# Swaps in a nanobody against a GIY-YIG nuclease family protein

The target was a GIY-YIG nuclease family protein from Gammaproteobacteria.

Target sequence: MPYFVYQITEPRQLELLQQFDSYKQARELARGKRAELGVNSAIQVRMIFARNNAEAEKLLSTPREERYIDEG

Starting nanobody, numbered sequentially along the chain: QVQLQESGGGLVQAGGSLRVSCAASGRSLDYYVMAWFRQAPGKEREFLAAMARDEILEYGDSVRGRFTISRDYAKNSVDLQLDGLRPEDTAVYYCAAVLIWSSTFTTSEFDYWGQGTQVTVSS

In silico complex, binder last:
């Protein structure tokens, strides 16, 4: 199950930067992007573990209390 | 909704070993980032280890090299092998899970928690 790295801007726009099968590769991209943006940036970088990018974007758009993965 | 239950805690002598398990019911653990934490009396919960499916993500600095996280697919559980135990490892050990993970290992990152299992290490 891949790791998706998203850049998130206001108003809530999701940009997939890349997906990886490896946590370490995803972490390095996320760290590099955060360093490029700086500590005071309003742009967020999030790493999501999901089955595909449609699921990742649905979960990112869903309030924490309502999140659900269909296991079927 | 995933439901988590820890087991395998107990009393062990210093230098000994113990295996704690986190069994899940209701849902497969394949969709979750899973973590172990512990909380000693009067202290905050401390991160120990995390994994997703069969990939180990990270170990806490205080336990690196002594504790090993693993997945048991037959039991739908995530286990933590505790080796080289010391009295300061005495704590309640908690398992936790989250669907969307922000690459941090803080308690606020995780949505689902077990009730904990006590590990007591005697000198």
């Amino acid at each position: 199950m891949p790791y998706f790295v998203y850049q998130i801007t206001e108003p809530r726009q999701l940009e997939l930067l890349q997906q990886f099968d490896s946590y370490k590769q995803a972490r390095e991209l996320a760290r590099g992007k955060r360093a490029e943006l700086g500590v005071n940036s309003a742009i967020q970088v999030r790493m999501i573990f999901a089955r595909n990018n449609a699921e990742a974007e649905k979960l990112l758009s869903t309030p924490r209390e309502e999140r659900y993965i269909d296991e079927g | 909704q995933v439901q988590l239950q820890e087991s395998g805690g107990g009393l062990v002598q210093a230098g000994g070993s113990l295996r704690v398990s986190c069994a899940a019911s209701g849902r497969s653990l394949d969709y979750y980032v899973m973590a172990w934490f512990r909380q000693a009396p009067g202290k905050e919960r401390e991160f120990l280890a995390a994994m997703a499916r069969d990939e180990i993500l990270e170990y806490g600095d205080s336990v690196r090299g002594r504790f090993t996280i693993s997945r048991d697919y037959a039991k739908n559980s995530v286990d933590l092998q505790l080796d080289g135990l010391r009295p300061e490892d005495t704590a309640v050990y908690y398992c936790a899970a989250v669907l969307i993970w922000s690459s941090t290992f803080t308690t606020s990152e995780f949505d689902y928690w077990g009730q904990g299992t006590q590990v007591t290490v005697s000198s």

All structures and binding effects described here were computed rather than measured, so however reasonable they look, they remain predictions.

## Mutant 1: S103->G

The S103->G form of the binder was predicted to grip the target about as tightly as the starting design. The starting design could not be placed reliably on the target, so the serine had no contacts to compare. The glycine, in CDR3, only grazed target Y23 and M47. The starting sequence remained the working design.

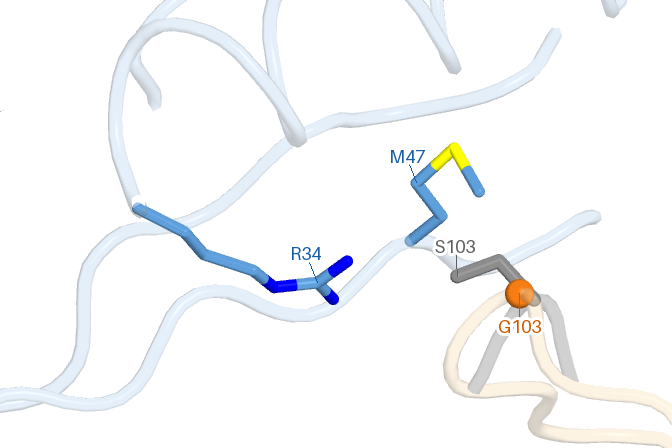
S103->G near target R34 and M47, with the old side chain in gray, the new one in orange and target residues in blue. Here and below, any dashes link polar atoms that lie close in one sampled model; the description keeps to bonds found in a majority of the models.

## Mutant 2: Y32->F

The Y32->F variant was expected to keep the affinity of the working design. This CDR1 swap removed a hydroxyl and preserved the aromatic ring. The phenylalanine made no lasting contact with the target, and the tyrosine had no dependable pose to judge it by. The swap was not kept.

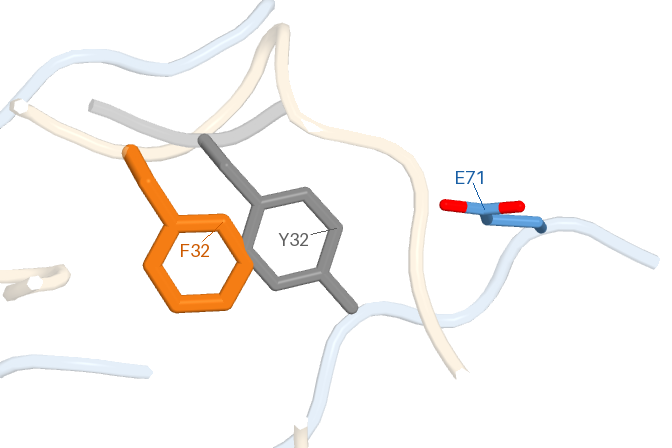
Y32->F, shown with target E71.

## Mutant 3: S28->T

Against the working design, S28->T came out stronger in predicted binding. The contacts did not explain this, since the new CDR1 threonine had no persistent partner on the target. Its branched side chain may have steadied the loop, although that is only a guess. This mutant became the working design, and its modelled pose gave a basis for comparing contacts.

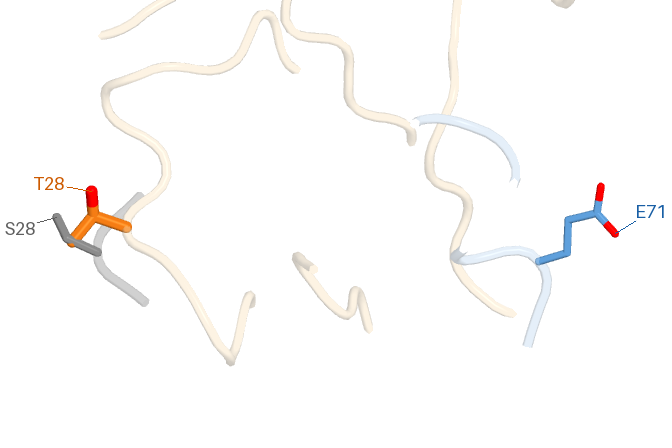
S28->T, shown with target E71.

## Mutant 4: Y31->F

Y31->F seemed not to matter for predicted binding. In CDR1, the tyrosine had rested against target M1 and R51 and hydrogen-bonded to the latter. Phenylalanine gave up that bond but still touched both residues and also reached target I69. Elsewhere, binder T28 met target E71, and binder S108 formed a backbone hydrogen bond with target R64. Either the hydroxyl contributed little or these gains offset its loss. Y31 stayed.

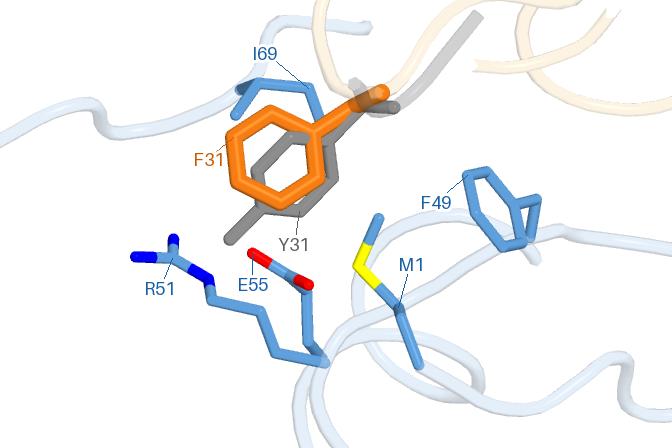
Y31->F among target M1, F49, R51, E55 and I69.

## Mutant 5: S103->M

The binder bearing S103->M was predicted to stick to the target about as well as the working design. The serine had hydrogen-bonded to target R31 and R34 and touched M47. Methionine replaced those polar links with a longer, nonpolar contact along target Y23, R27, A30 and M47.

Binder S102 gained contact with target R46, but binder E58 lost its salt bridges to target R27 and R31, and binder W101 left target Y3. The extra packing apparently did no more than pay for what it displaced, and the swap was dropped.

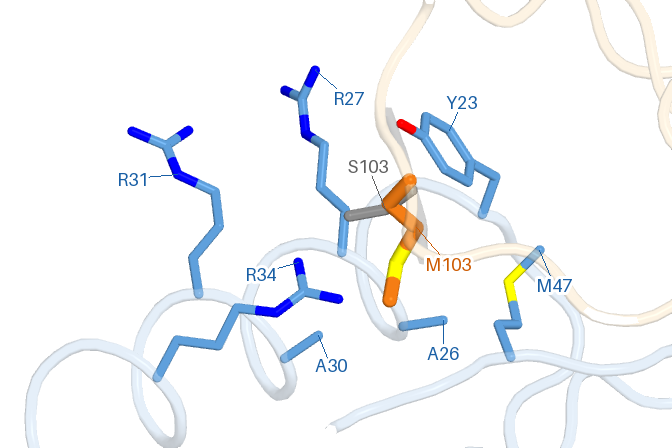
S103->M beside target Y23, R27, A30, R31, R34 and M47.

## Mutant 6: L57->Q/L99->Y/Y112->S

The L57->Q/L99->Y/Y112->S form was predicted to grip the target less tightly, and it no longer had a reliable pose. Before the swaps, L57 in CDR2 had leaned on target Y23. In CDR3, L99 had brushed target M47, I48 and F49, while Y112 had made no stable contact.

A polar glutamine may have suited the tyrosine ring poorly, or the larger side chain at 99 may have crowded the interface. Because the swaps came together, none could be blamed individually. All were discarded.

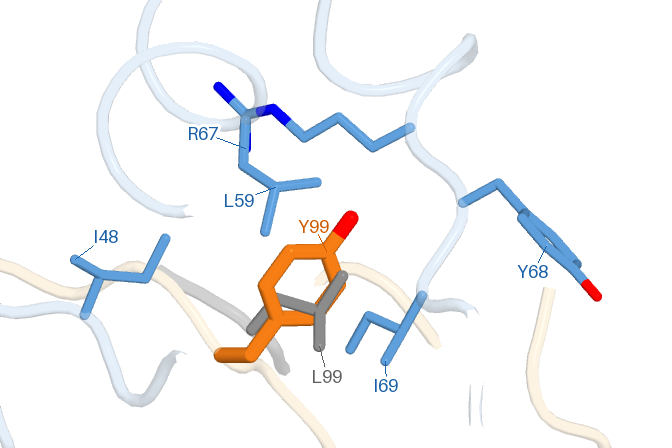
L99->Y near target I48, L59, R67, Y68 and I69.

## Mutant 7: R53->N

The R53->N variant was expected to match the affinity of the working design. The CDR2 arginine had lain against target M1 and F49. The shorter asparagine retained only F49, while neighbouring binder A52 picked up target Y3. This suggested that neither the charge nor the full length of arginine was essential here. R53 nevertheless stayed, as the swap offered no clear gain.

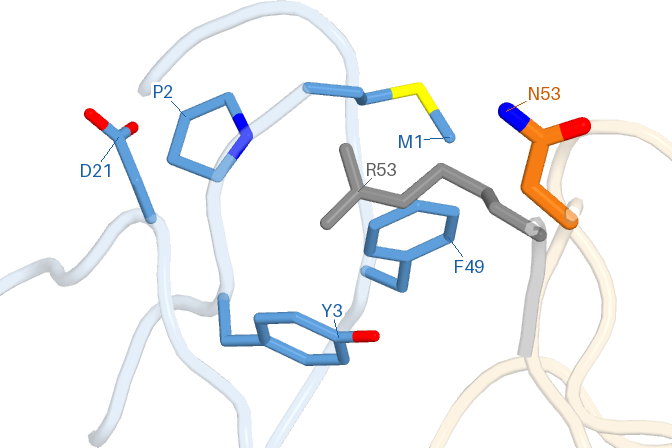
R53->N near target M1, Y3 and F49.

## Mutant 8: Y32->R/R53->H/S102->H

Y32->R/R53->H/S102->H compared with the working design: weaker in predicted binding, with no trustworthy pose. Binder Y32 had lacked a steady partner, R53 had touched target M1 and F49, and S102 in CDR3 had made a backbone hydrogen bond with target R34.

A histidine ring at 102 could have been too bulky, and another arginine could have been unwelcome on a target surface already rich in them. The combined mutant could not separate these possibilities, and it was set aside.

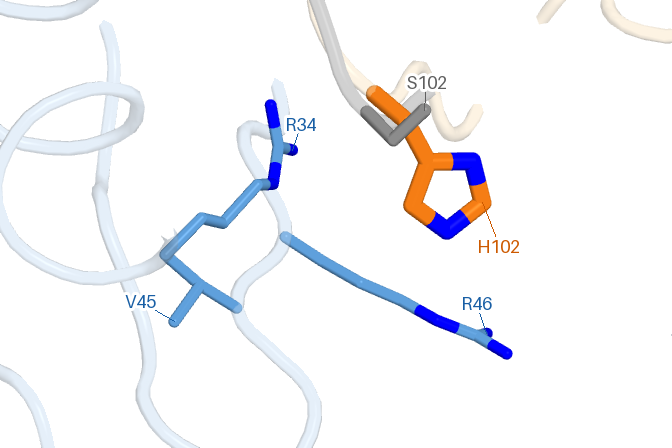
S102->H beside target R34, V45 and R46.

## Mutant 9: T104->E

T104->E appeared to help predicted binding. The CDR3 threonine had made no lasting contact, whereas glutamate formed a salt bridge with target R31. That arginine lies on a positively charged helix together with target R27 and R34, a natural place for a carboxylate.

Binder S103 lost its hydrogen bond to target R34, and binder A52 gained contact with target Y3. The new charge pair was the likeliest source of the improvement. E104 joined T28 in the working design.

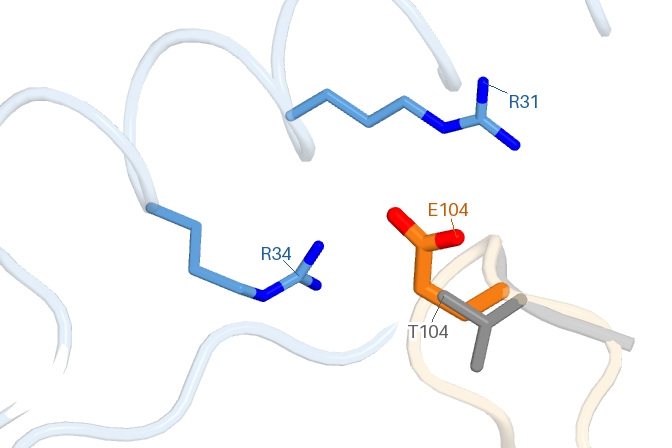
T104->E facing target R31 and R34.

## Mutant 10: S103->G

With T28 and E104 in place, the binder bearing S103->G was predicted to stick better than the working design. Serine had hydrogen-bonded to target R31, and glycine instead made a backbone hydrogen bond with target Y23. Binder E55 and E58 both lost contact with that tyrosine, including a hydrogen bond from E58.

These exchanges did not clearly account for the gain, though glycine's flexibility may have helped the loop settle around E104. The same swap had been neutral in the starting sequence, so its value seemed to depend on its surroundings. G103 was carried forward.

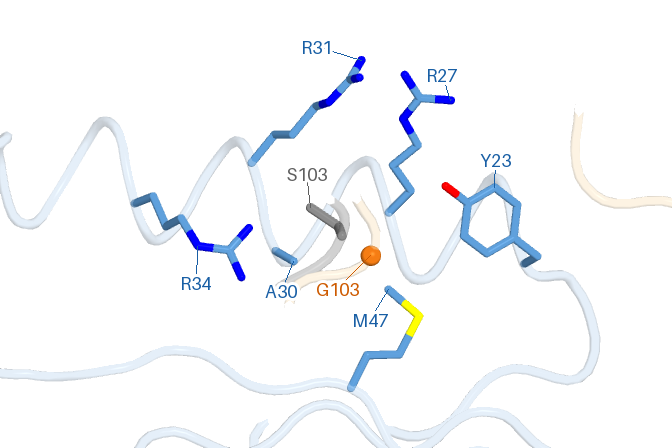
S103->G among target Y23, R27, A30, R31, R34 and M47.

## Mutant 11: R27->L

The R27->L form of the binder was modelled as gripping the target less tightly. Neither arginine nor leucine at this CDR1 position held a steady contact with the target. Farther away, binder E109 gained a salt bridge with target R46, and binder A52 lost target Y3. The contacts gave no clear cause, which pointed to an indirect effect, perhaps on loop shape. Binder R27 was retained.

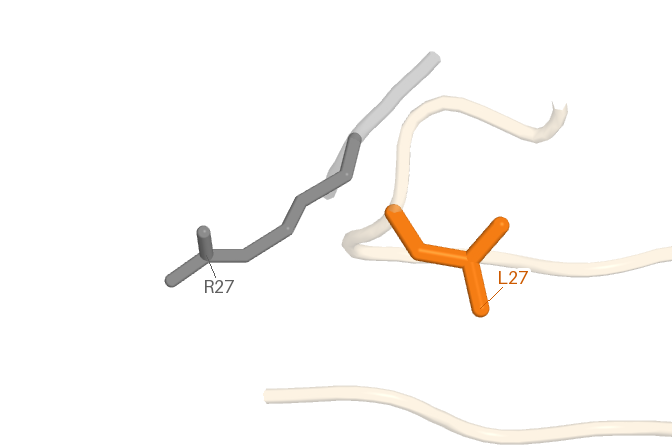
R27->L, with no target residue close enough to be drawn.

## Mutant 12: D54->G

The D54->G variant was predicted to lose affinity for the target. Neither residue at this CDR2 position had a lasting target contact, but the adjacent binder E55 lost its hydrogen bond to the backbone of target Y23. Aspartate often stabilizes turns while glycine loosens them, so D54 may have been holding its neighbour in position. The working design kept it.

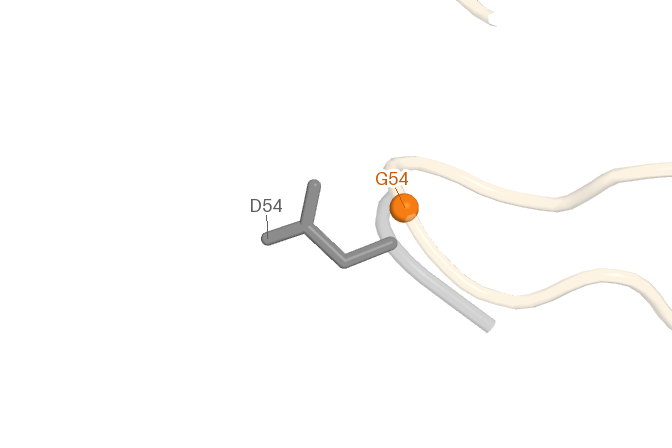
D54->G, with no target residue near enough to appear.

## Mutant 13: Y31->R/I100->V/G103->S

Relative to the working design, Y31->R/I100->V/G103->S was stronger in predicted binding. Arginine at binder position 31 preserved the tyrosine's contacts with target M1 and R51, reached I69 and formed a salt bridge with target E55. It also placed a positive charge close to that of target R51.

In CDR3, the smaller V100 lost target L59 but still nestled against R46, I48, L60 and R67. The restored S103 traded glycine's bond to target Y23 for hydrogen bonding to target R31. Elsewhere, binder Y32 met target I69, and binder E55 and E58 regained target Y23.

The salt bridge was an attractive explanation, but no swap could be credited alone, and glycine had just outperformed serine at 103. All three entered the working design.

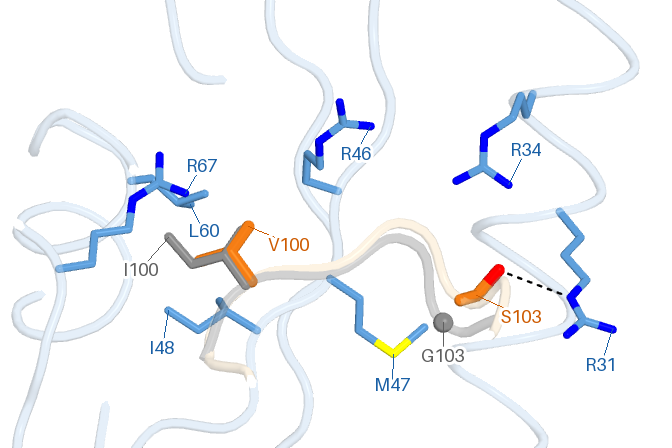
I100->V and G103->S with target R31, R34, R46, M47, I48, L60 and R67.

## Mutant 14: R27->D

R27->D seemed to hurt predicted binding severely. Binder R27 had by now come close to the like charge of target R51, so an acid might have looked a better fit. Yet aspartate found no steady partner, binder R31 lost target M1 and I69, and binder Y32 also left I69.

Since leucine had been unfavorable here too, the arginine probably helped arrange CDR1 in a way that neither replacement could. The swap was rejected.

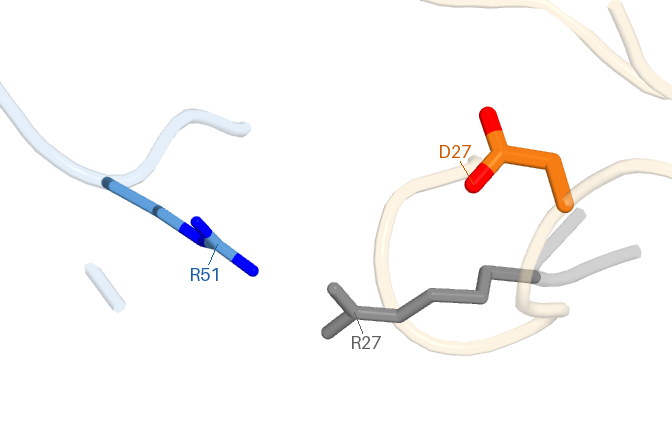
R27->D near target R51.

## Mutant 15: L57->I

The binder bearing L57->I was predicted to stick less well than the working design. Leucine had fitted against the rings of target Y3 and Y23, whereas isoleucine held on to neither. Binder R53 also lost target M1, E58 lost Y23, and L99 lost L59. New contacts from binder S103 to target R31 and from binder E109 to target R46 evidently did not compensate.

Isoleucine is as large and nonpolar as leucine but branches nearer the backbone, so shape was the likely difference. L57 stayed.

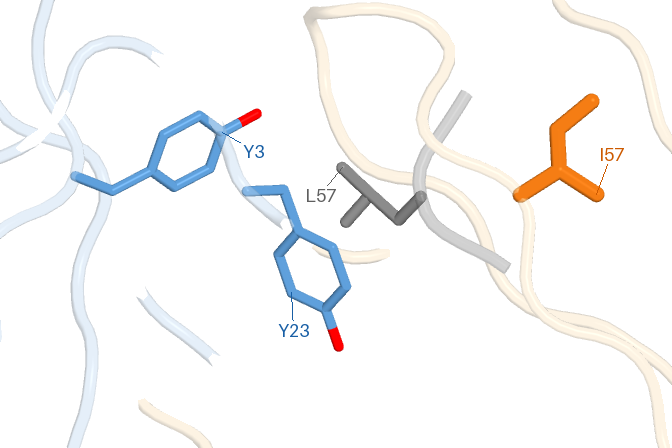
L57->I beside target Y3 and Y23.

## Mutant 16: A52->L

The A52->L form was predicted to grip the target more tightly. The CDR2 alanine had touched target Y3 and F49 on the strands. Leucine touched only F49, but its larger nonpolar surface may have covered that ring better.

The surrounding interface also shifted. Binder R31 gained a salt bridge with target E71, and binder S103 settled against target R31 and hydrogen-bonded to R34. Meanwhile, binder R31, Y32 and L57 lost their packing with target R51, I69 and Y3, respectively. The benefit may therefore have been partly indirect. L52 was kept.

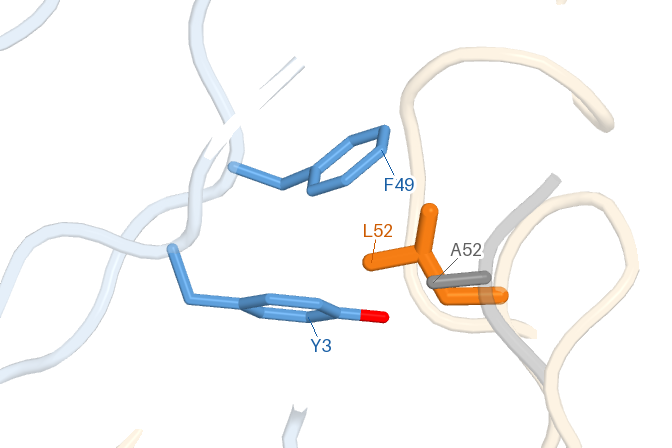
A52->L beside target Y3 and F49.

## The final design

The best design overall carried S28->T/Y31->R/A52->L/I100->V/T104->E, with position 103 back at its original serine. It was predicted to bind far better than the starting nanobody, and its interface was modelled with confidence.

Final sequence: QVQLQESGGGLVQAGGSLRVSCAASGRTLDRYVMAWFRQAPGKEREFLAAMLRDEILEYGDSVRGRFTISRDYAKNSVDLQLDGLRPEDTAVYYCAAVLVWSSEFTTSEFDYWGQGTQVTVSS

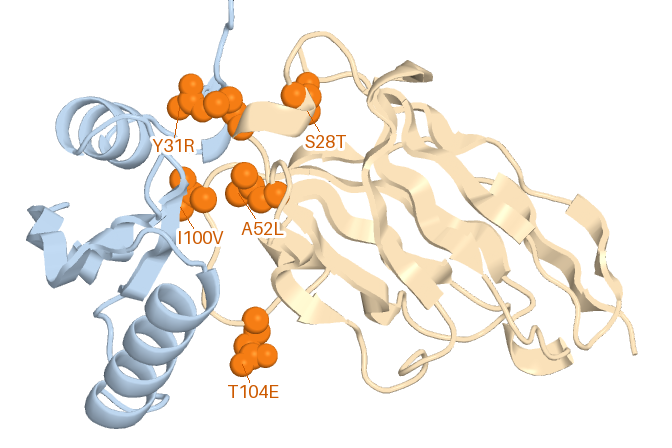
The whole final complex, with the target in pale blue, the binder in pale orange and the side chains that differ from the start as orange spheres.

## What the predictions favored for this target

The predictions favored a nonpolar centre supplied by CDR3 and CDR2. Binder W101 lay against target Y3, Y23, M47 and I48, with a backbone-to-backbone hydrogen bond to M47. V100 sat against target I48 and L60, and L99 against the loop from R67 to Y68 and I69. Binder L57 and F105 covered target Y23, while L52 covered F49. Of these, only 52 and 57 were tested by single swaps, and both preferred leucine.

Around that centre, the models paired acids with the target's arginines. Binder E104 met target R31, E58 met R27 and R31, E109 met R46, and D111 met R64, with E104 having the most direct support. Binder R31 supplied the opposite charge for target E55 and E71. Position 103 accepted serine, glycine or methionine, with the preference depending on its neighbours.

The predictions argued against isoleucine at binder position 57, glycine at 54, and leucine or especially aspartate at 27. They also favored threonine over serine at 28, so even residues with little direct contact were worth choosing with care.